The target was argininosuccinate lyase from Acidobacteriota.

Target sequence: MRSIIKMALMALLTAGIFYLPGVTTAEVSAQAAQDFTVVNKTGIEIYALYVSPNTSDDWGDDILGADTLANNDELDIVFDRKEKATYWDIRIEDKDGNYIEWDKFNLRKISKITLFYKNRKPTAVVE

Starting minibinder sequence: EEKKPVLTILDNLGGEIFQIKLYEDKNGKAFIDLSGFDEDELSEPFKELSKTKFESKEEAKKYIYKLIEEGKLEELFPFFQ

Here is the predicted structure of the unmutated complex.
């Protein structure tokens, strides 16, 4: 019986490196190829953020939980190393549940996504 | 000097609208490379932008992001939807 690959997303706020007392080794996290930074330039305070494989019909859980992503802020998205999907979709929601979606980011080529929303037109710049 | 893509602008359906490439001269100044566009598609302000010398790639990138944030891409690309 084959387990469904469960995407593990980890949102990192811009906090410093934490060192554990009494431990002499520093643990360096390995990054998945799909890891990226999302930057909110939409003018909207983001209350829910979803990142899902393009092939999935399910958005999964809100990455932000109880937190928000303010306009001009950024967030690092970290994937499970076992994740293999190449194309990913992003959905954002405001406090009222209004939403904007972007489809088909090639996360094997992209490390930073800046989301824009101007004149009711969603665009993105990738790096 | 070797040119590399720096910024790709996408619609929200995975469509590439265009790529902005930057390059540096031997003195570290940066320029916006428009070689991927037909001259007939470019406005005069955008042609002048291609001649602009930025102090660095980072300054050129900041300028491009500012234009996008301000909704000014349409002024540079009159046929941009």
């Amino acid at each position: 019986m084959r387990s469904i690959i469960k995407m593990a997303l980890m949102a990192l706020l811009t906090a410093g490196i934490f060192y554990l007392p009494g431990v002499t080794t520093a643990e360096v996290s390995a990054q998945a190829a799909q890891d990226f930074t999302v930057v909110n330039k939409t003018g909207i305070e983001i209350y829910a953020l979803y990142v899902s494989p393009n092939t999935s019909d399910d958005w999964g859980d809100d990455i932000l939980g109880a937190d928000t992503l303010a306009n001009n802020d950024e967030l690092d998205i970290v994937f499970d190393r076992k994740e293999k999907a190449t194309y990913w979709d992003i959905r954002i929601e405001d406090k009222d549940g209004n939403y904007i979606e972007w489809d088909k980011f090639n996360l094997r080529k992209i490390s930073k996504i800046t989301l824009f929303y101007k004149n009711r037109k969603p665009t993105a710049v990738v790096e | 000097e070797e040119k590399k893509p720096v910024l790709t602008i996408l619609d929200n359906l995975g469509g590439e609208i265009f790529q902005i490439k930057l390059y540096e001269d031997k003195n570290g100044k940066a320029f916006i490379d428009l070689s991927g566009f037909d001259e007939d598609e470019l406005s005069e302000p955008f042609k002048e932008l291609s001649k602009t010398k930025f102090e660095s790639k980072e300054e050129a990138k900041k300028y491009i992001y500012k234009l996008i944030e301000e909704g000014k891409l349409e002024e540079l690309f009159p046929f941009f939807q």

All structures and binding outcomes described here were predicted by computer, and none was measured in a lab.

The first candidate combined L10->M and D11->H in the binder's first strand. L10 had rested against target F105 and V126 and shared a backbone hydrogen bond with A124, while D11 had only grazed target W102 and P122. The complex bearing both substitutions was predicted to be much looser than the starting one. M10 kept the leucine's contacts and H11 hydrogen-bonded to target T123, but binder N12 and G14 lost their backbone bonds to target D103. That frayed strand pairing may explain the drop, though neither substitution could be blamed alone. The starting design remained the current lead.

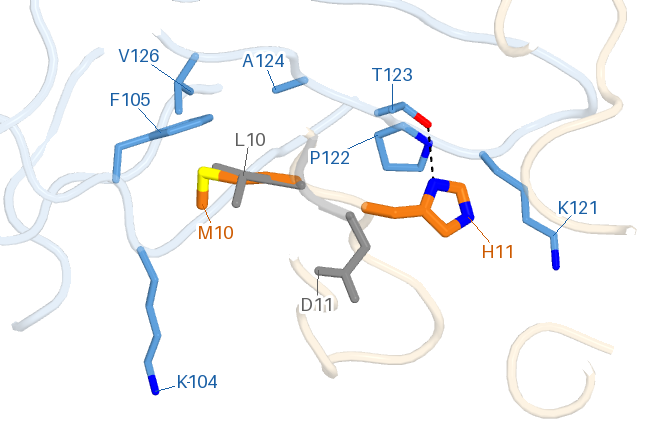
L10->M and D11->H near target F105, T123 and V126, with old side chains in gray, new ones in orange and target residues in blue. Throughout, dashed lines are the polar contacts of just the one model drawn; the description keeps to bonds found in a majority of the models.

The next candidate paired D11->H with N12->Y. Beside the loosely engaged D11, N12 had touched target W102 and P122 and hydrogen-bonded to the backbones of E101 and D103. For this pair, the predicted binding verdict was favorable. H11 leaned on target K121 and bonded to T123, while Y12 lay against target W102, D103 and P122, bonding to the backbones of the latter two. Binder L13 and I17 also gained contacts with target K121 and K104, respectively. A broad aromatic ring plausibly covered this patch better than a small amide, although the credit belonged to the pair. Both substitutions were carried forward.

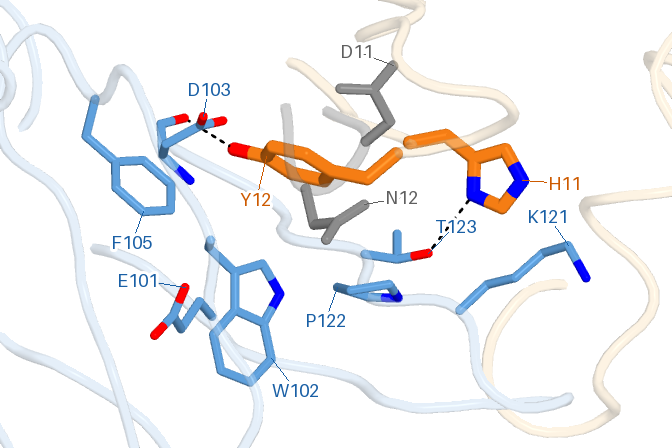
D11->H and N12->Y beside target W102, D103, K121, P122 and T123.

In the binder's third helix, L73->M came with E74->S. L73 had sat against target T123, and E74 had made a hydrogen bond to target N119 and a salt bridge to K121. In the model, the substitutions seemed to leave affinity about intact. M73 only brushed T123 and S74 only brushed K121, so the contacts did not explain why the cost was so small. The current lead was unchanged.

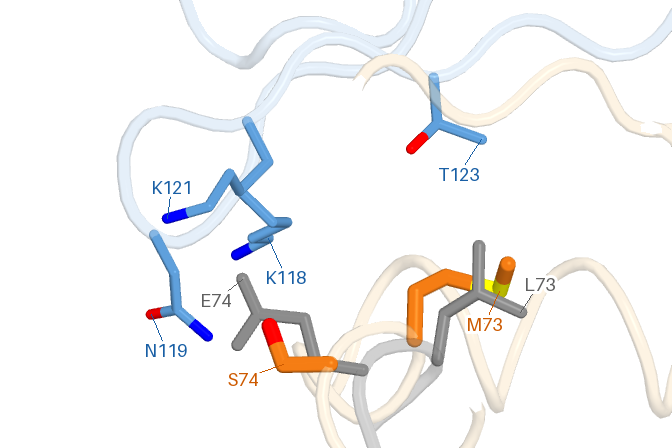
L73->M and E74->S with target K118, N119, K121 and T123.

Another candidate joined L10->M to E74->D. In the current lead, L10 touched target F105 and bonded to A124 but no longer reached V126, while E74 engaged target N119 and K121. Predicted binding under these substitutions was improved. M10 spanned both F105 and V126 with its backbone bond intact, and the shorter D74 kept the hydrogen bond and salt bridge. Methionine's longer, flexible chain may have suited this hydrophobic patch, but the first candidate had shown that those contacts alone were no guarantee. Both substitutions entered the current lead.

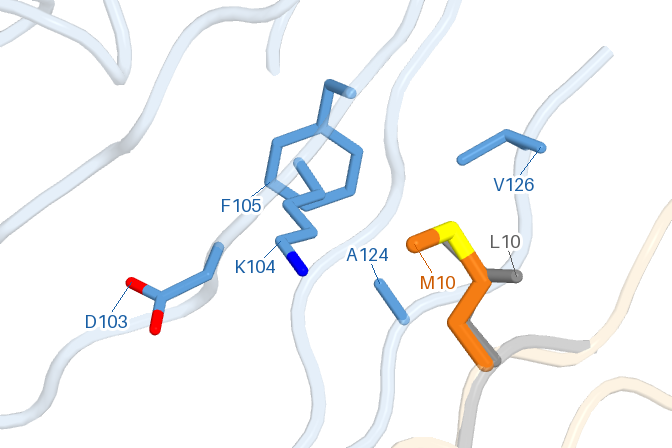
L10->M beside target F105, A124 and V126.

F46->L, in the binder's first helix, was then tried with L73->M. F46 had no lasting contact with the target, and L73 still rested on target T123. In this variant, predicted recognition of the target was better. L46 made no lasting contact either, and M73 hardly reached T123, but binder L7 now touched target E127 and binder K57 formed a salt bridge with it. A small adjustment in the binder's own packing could have been responsible. Both substitutions were kept.

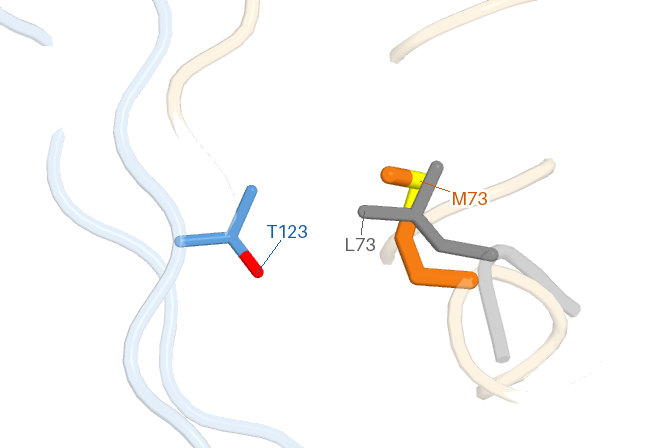
L73->M next to target T123.

T8->V changed a first-strand residue that had lain against target V126 and paired with its backbone. Here the substitution lowered predicted binding. The binder was modelled in a different position, with V8 against target I63 and L75 and backbone-bonded to D76 and V78. Valine resembles threonine in shape but lacks its hydroxyl, so a more hydrophobic strand may have favored a competing site. The current lead kept T8.

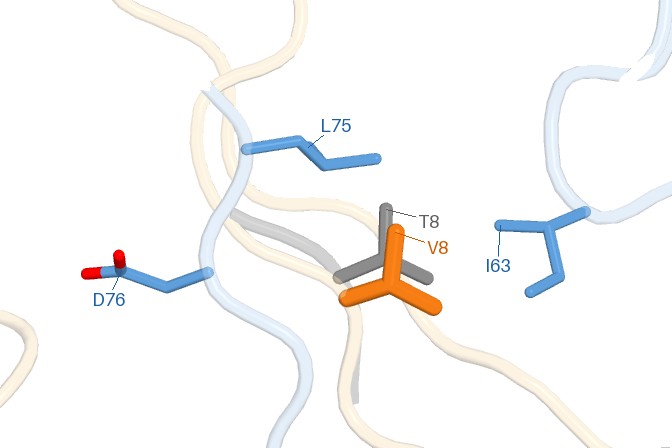
T8->V near target I63, L75 and D76, with the old binder laid onto the new pose.

H11->P was combined with the loop substitution F37->I. H11 had touched target K121 and hydrogen-bonded to T123, whereas F37 had no regular partner on the target. The resulting complex was computed to be far looser than with the current lead. P11 merely skimmed target P122 and T123, I37 stayed out of the interface, and neighboring Y12 lost its contact with target W102 and its bond to D103. Proline has no side-chain hydrogen-bonding group and restricts the backbone, which probably suited this strand poorly. Neither substitution was retained.

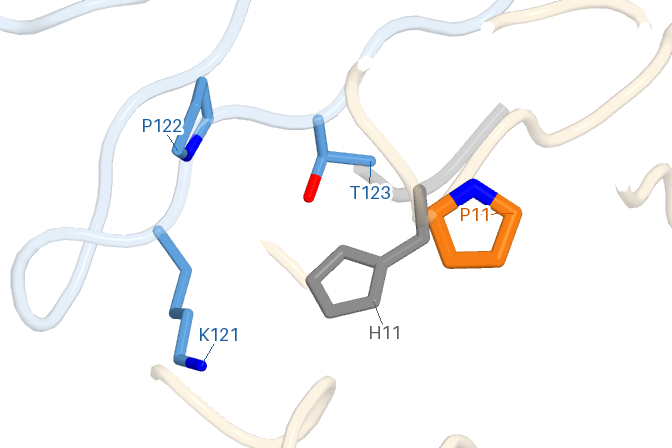
H11->P alongside target K121, P122 and T123.

The following candidate carried M10->L and Y12->T. M10 had bridged target F105 and V126, and Y12 had covered target W102, D103 and P122. Looking at these two substitutions, the computed binding verdict was strongly unfavorable. L10 lost V126, T12 held only P122, and binder I17 came away from target D103 and K104. The backbone bonds to target A124 and P122 survived, suggesting that strand pairing needed side-chain coverage around it. The current lead stood.

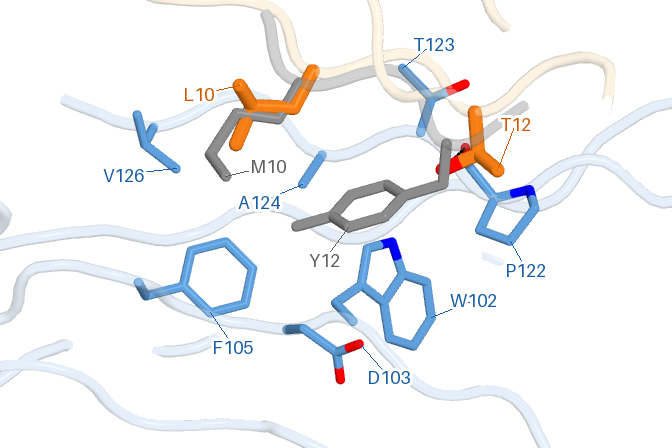
M10->L and Y12->T among target W102, D103, F105, P122 and V126.

H11->M was paired with I17->E in the binder's second strand. H11 had engaged target K121 and T123, and I17 had nestled against target D103 and K104. The pair seemed to diminish predicted affinity. M11 scarcely met T123, E17 scarcely met K104, and binder Y12 lost its backbone bond to target P122. Methionine could not replace histidine's hydrogen bond, and glutamate gained no salt bridge despite the nearby lysine. Either shortcoming may have mattered, and the candidate was set aside.

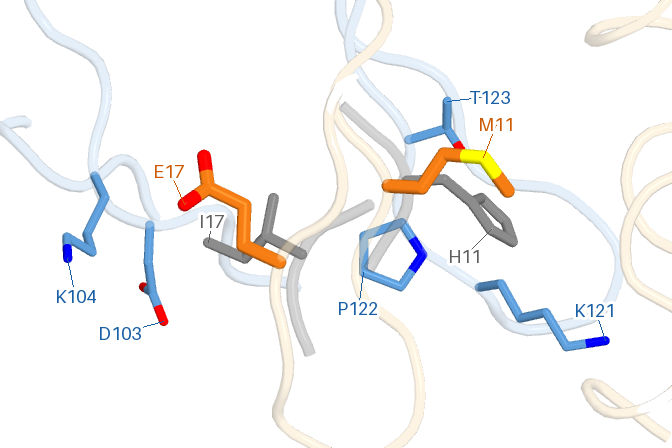
H11->M and I17->E near target D103, K104, K121 and T123.

L7->W and I9->F placed two aromatic residues in the first strand. L7 had contacted target V125 and E127, while I9 had lightly brushed target T123, A124 and V125. Binding under these substitutions was predicted to be severely impaired. The binder could not be placed reliably on the target, leaving no new contacts to interpret. The rings may have been too bulky for this side of the strand. Both were dropped.

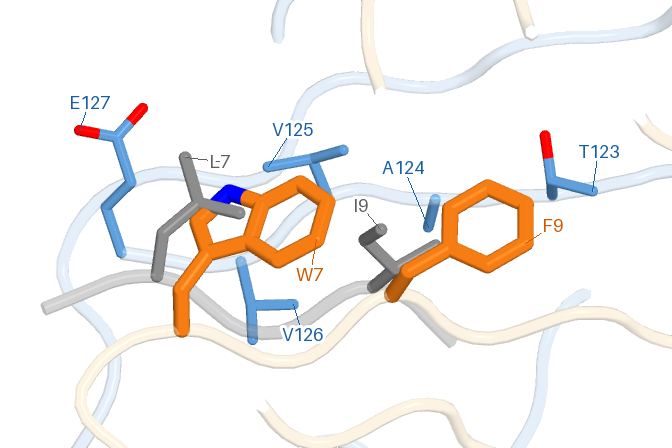
L7->W and I9->F with the target stretch from T123 to E127.

Y12->K and D74->I altered two separate parts of the interface. Y12 had lain across target W102, D103 and P122, and D74 had bonded to target N119 and paired its charge with K121. In this variant, modelled recognition of the target was much poorer, and no trustworthy arrangement of the complex emerged. Losing an aromatic contact and a salt bridge together was a plausible cause, but their shares could not be separated. The current lead kept Y12 and D74.

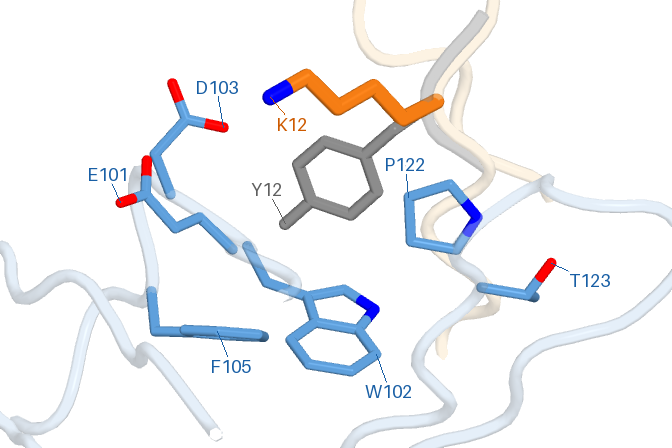
Y12->K with target W102, D103 and P122.

E41->F replaced a binder loop residue that had no persistent contact with the target. Here the substitution raised predicted binding. F41 had no such contact either, and a few interactions elsewhere disappeared, including binder L7 against target E127 and a backbone hydrogen bond from binder G71 to target N119. The gain belonged to this single substitution, but the contacts did not explain it. This candidate became the current lead.

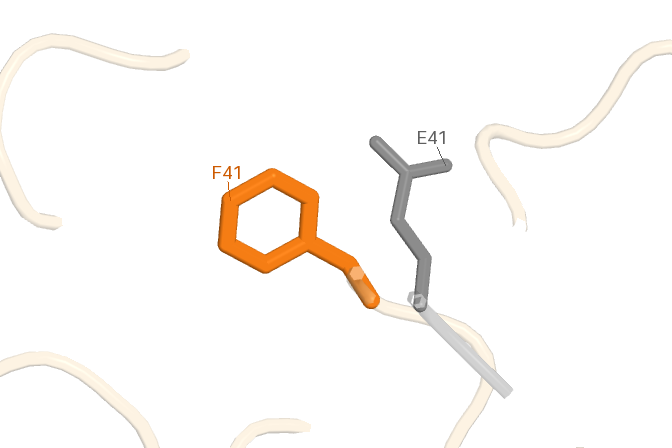
E41->F in a binder loop, with no target residue close enough to be drawn.

Next came L13->M in the first strand with D74->G in the third helix. L13 had leaned on target K121, while D74 had formed a salt bridge with that lysine and a hydrogen bond with target N119. The complex with these substitutions was expected to be looser than with the current lead. M13 still touched K121, but G74 made no stable contact, and binder K57 lost its salt bridge to target E127. Serine at position 74 had earlier given up the same bonds as glycine at little apparent cost, so glycine's tendency to destabilize helices, or the methionine, may have contributed. Neither was carried forward.

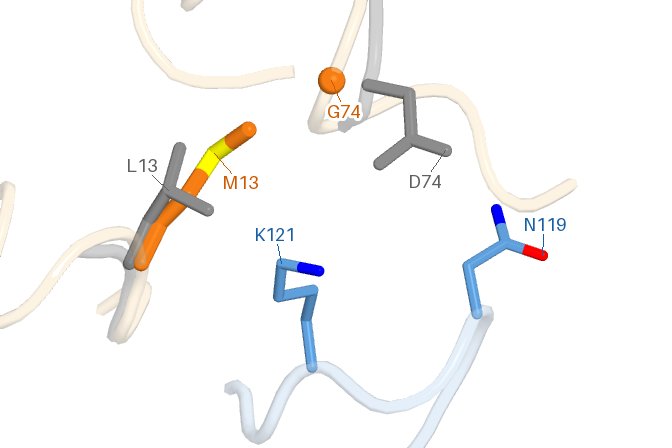
L13->M and D74->G beside target N119 and K121.

K61->Q removed a charge from the binder's second helix. K61 had formed a salt bridge with target E127 while sitting near the positively charged target K112. For this substitution, the predicted binding verdict was neutral. Q61 hydrogen-bonded to E127, and giving up both an attraction and a repulsion may have roughly balanced out. The current lead retained its lysine.

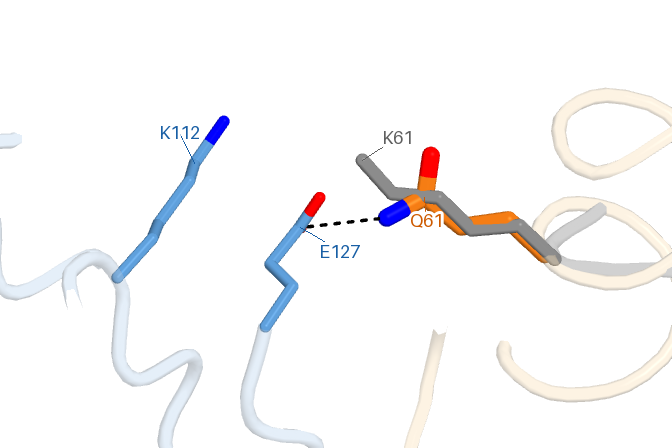
K61->Q with target K112 and E127.

The loop substitution L34->P accompanied Y65->I in the second helix. L34 had lain outside the interface, whereas Y65 had pressed against target K41, T114, F116 and V125 and hydrogen-bonded to T114. Together they seemed to diminish computed affinity. P34 remained out of contact, and I65 reached only F116. Isoleucine probably lacked the reach and hydroxyl that tyrosine brought to this surface, although proline could also have disturbed the loop. The pair was not kept.

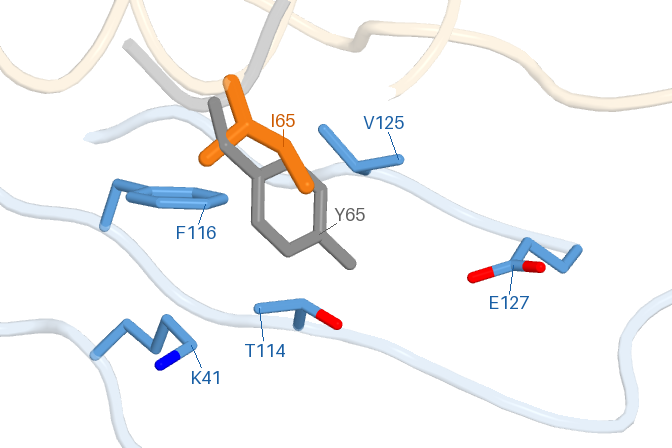
Y65->I near target K41, T114, F116 and V125.

T8->Y was tested with E69->W in the second helix. T8 had paired with target V126, and E69 had touched target F116 and made a backbone hydrogen bond with K118. Modelled binding under these substitutions was greatly impaired. The binder moved, with Y8 touching target I63, L64 and L75 and bonding to D67, D76 and V78, while W69 met target A26, E27 and A30. As with valine at position 8, added hydrophobic surface may have encouraged another docking site. The current lead stayed as it was.

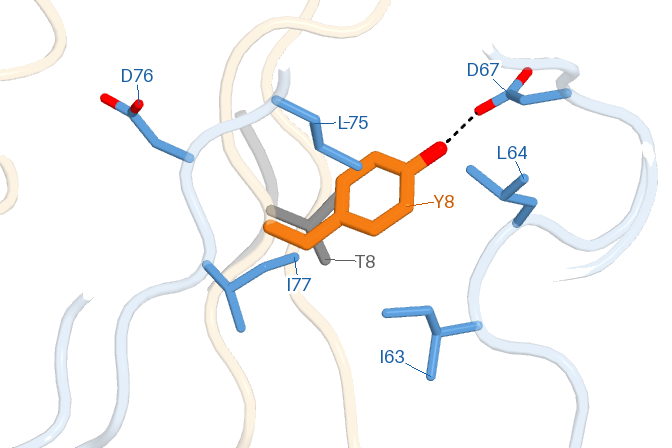
T8->Y near target I63, L64, D67 and L75, with the old binder superimposed on the new pose.

T8->V then returned, this time in a binder carrying F41. T8 had still been resting on target V126 and bonding to its backbone. In this variant, predicted recognition of the target was far poorer. V8 again settled against target I63 and L75 and paired with D76 and V78. Every replacement of T8 had thus come with the same relocation of that residue, suggesting that threonine helped specify where the strand docked. T8 stayed.

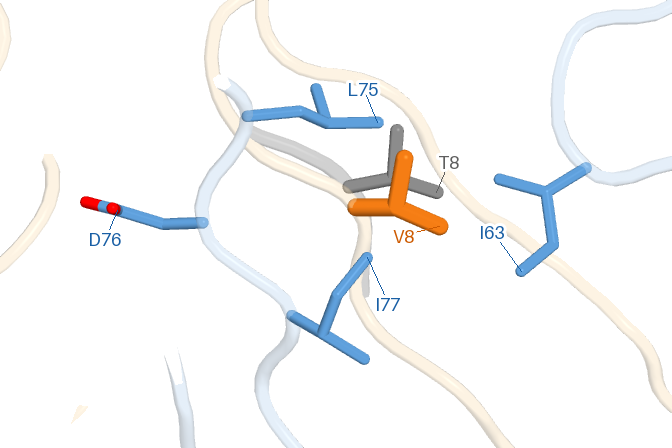
T8->V beside target I63, L75, D76 and I77, with the old binder overlaid on the new pose.

I9->F was tried alone, at a position that had made only glancing contact with target T123, A124 and V125. Here the substitution sharply lowered predicted binding. F9 settled against V125 and a few contacts appeared elsewhere, so the interface contacts did not account for the result. Both candidates containing F9 had fared badly, hinting that the ring strained the binder's own packing. The current lead kept I9.

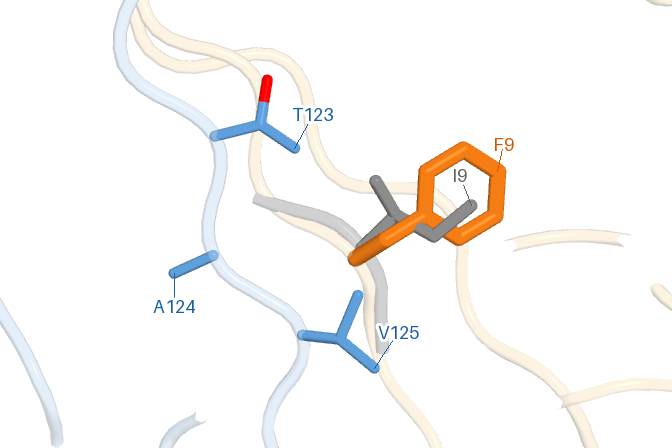
I9->F next to target T123, A124 and V125.

I64->R and Y65->R put two positive charges in the second helix. I64 had just reached target V125, and Y65 had covered target K41, T114, F116 and V125. The complex bearing both arginines was predicted to be much looser than with the current lead. The binder docked differently, with R64 forming a salt bridge to target D35 and touching V78, while R65 found no consistent partner. Charged side chains were probably a poor match for the hydrophobic surface around F116 and V125. Neither was adopted.

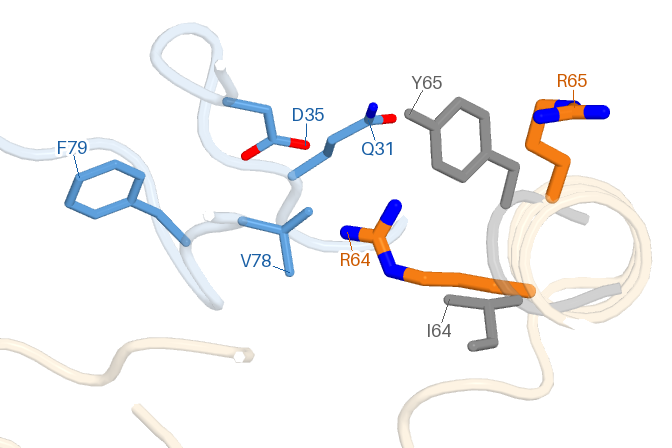
I64->R and Y65->R with target Q31, D35, V78 and F79, the old binder laid onto the new pose.

The best design overall was the one that emerged from E41->F, carrying L10->M, D11->H, N12->Y, E41->F, F46->L, L73->M and E74->D. It was predicted to bind far better than the starting design, and its interface was modelled with confidence.

Final minibinder sequence: EEKKPVLTIMHYLGGEIFQIKLYEDKNGKAFIDLSGFDEDFLSEPLKELSKTKFESKEEAKKYIYKLIEEGKMDELFPFFQ

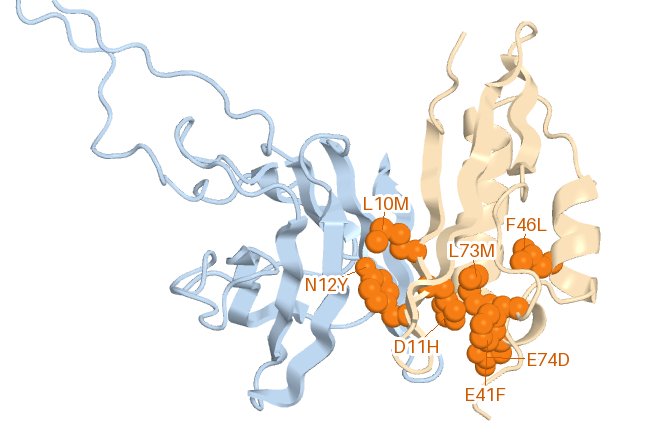
The whole final complex, with the target in pale blue, the binder in pale orange and side chains that differ from the start as orange spheres.

For this target, the predictions favored a binder strand whose positions 8, 10 and 12 paired with the backbones of target V126, A124 and P122. Along it, they preferred a small polar threonine at 8, isoleucine over an aromatic ring at 9, a flexible hydrophobic methionine at 10, a hydrogen-bonding histidine at 11, and tyrosine at 12 to cover target W102 and P122. Those last three were best read as a set, since M10 and H11 fared badly in the starting design without Y12.

Beyond that strand, the predictions favored a hydrophobic residue at binder position 17 against target D103 and K104, and tyrosine at 65, supported by binder I68 and E69, around target F116. Binder K57 and K61 complemented target E127, and binder D74 complemented target K121, though neutral polar residues were tolerated at 61 and 74. Phenylalanine at binder position 41 helped without any steady target contact. The models argued against proline in the pairing strand, extra bulk at 7 and 9, more hydrophobic residues at 8, and arginines at 64 and 65. Candidates that gave up either tyrosine, or put glycine or isoleucine at 74, also lost predicted affinity, though each carried a second substitution.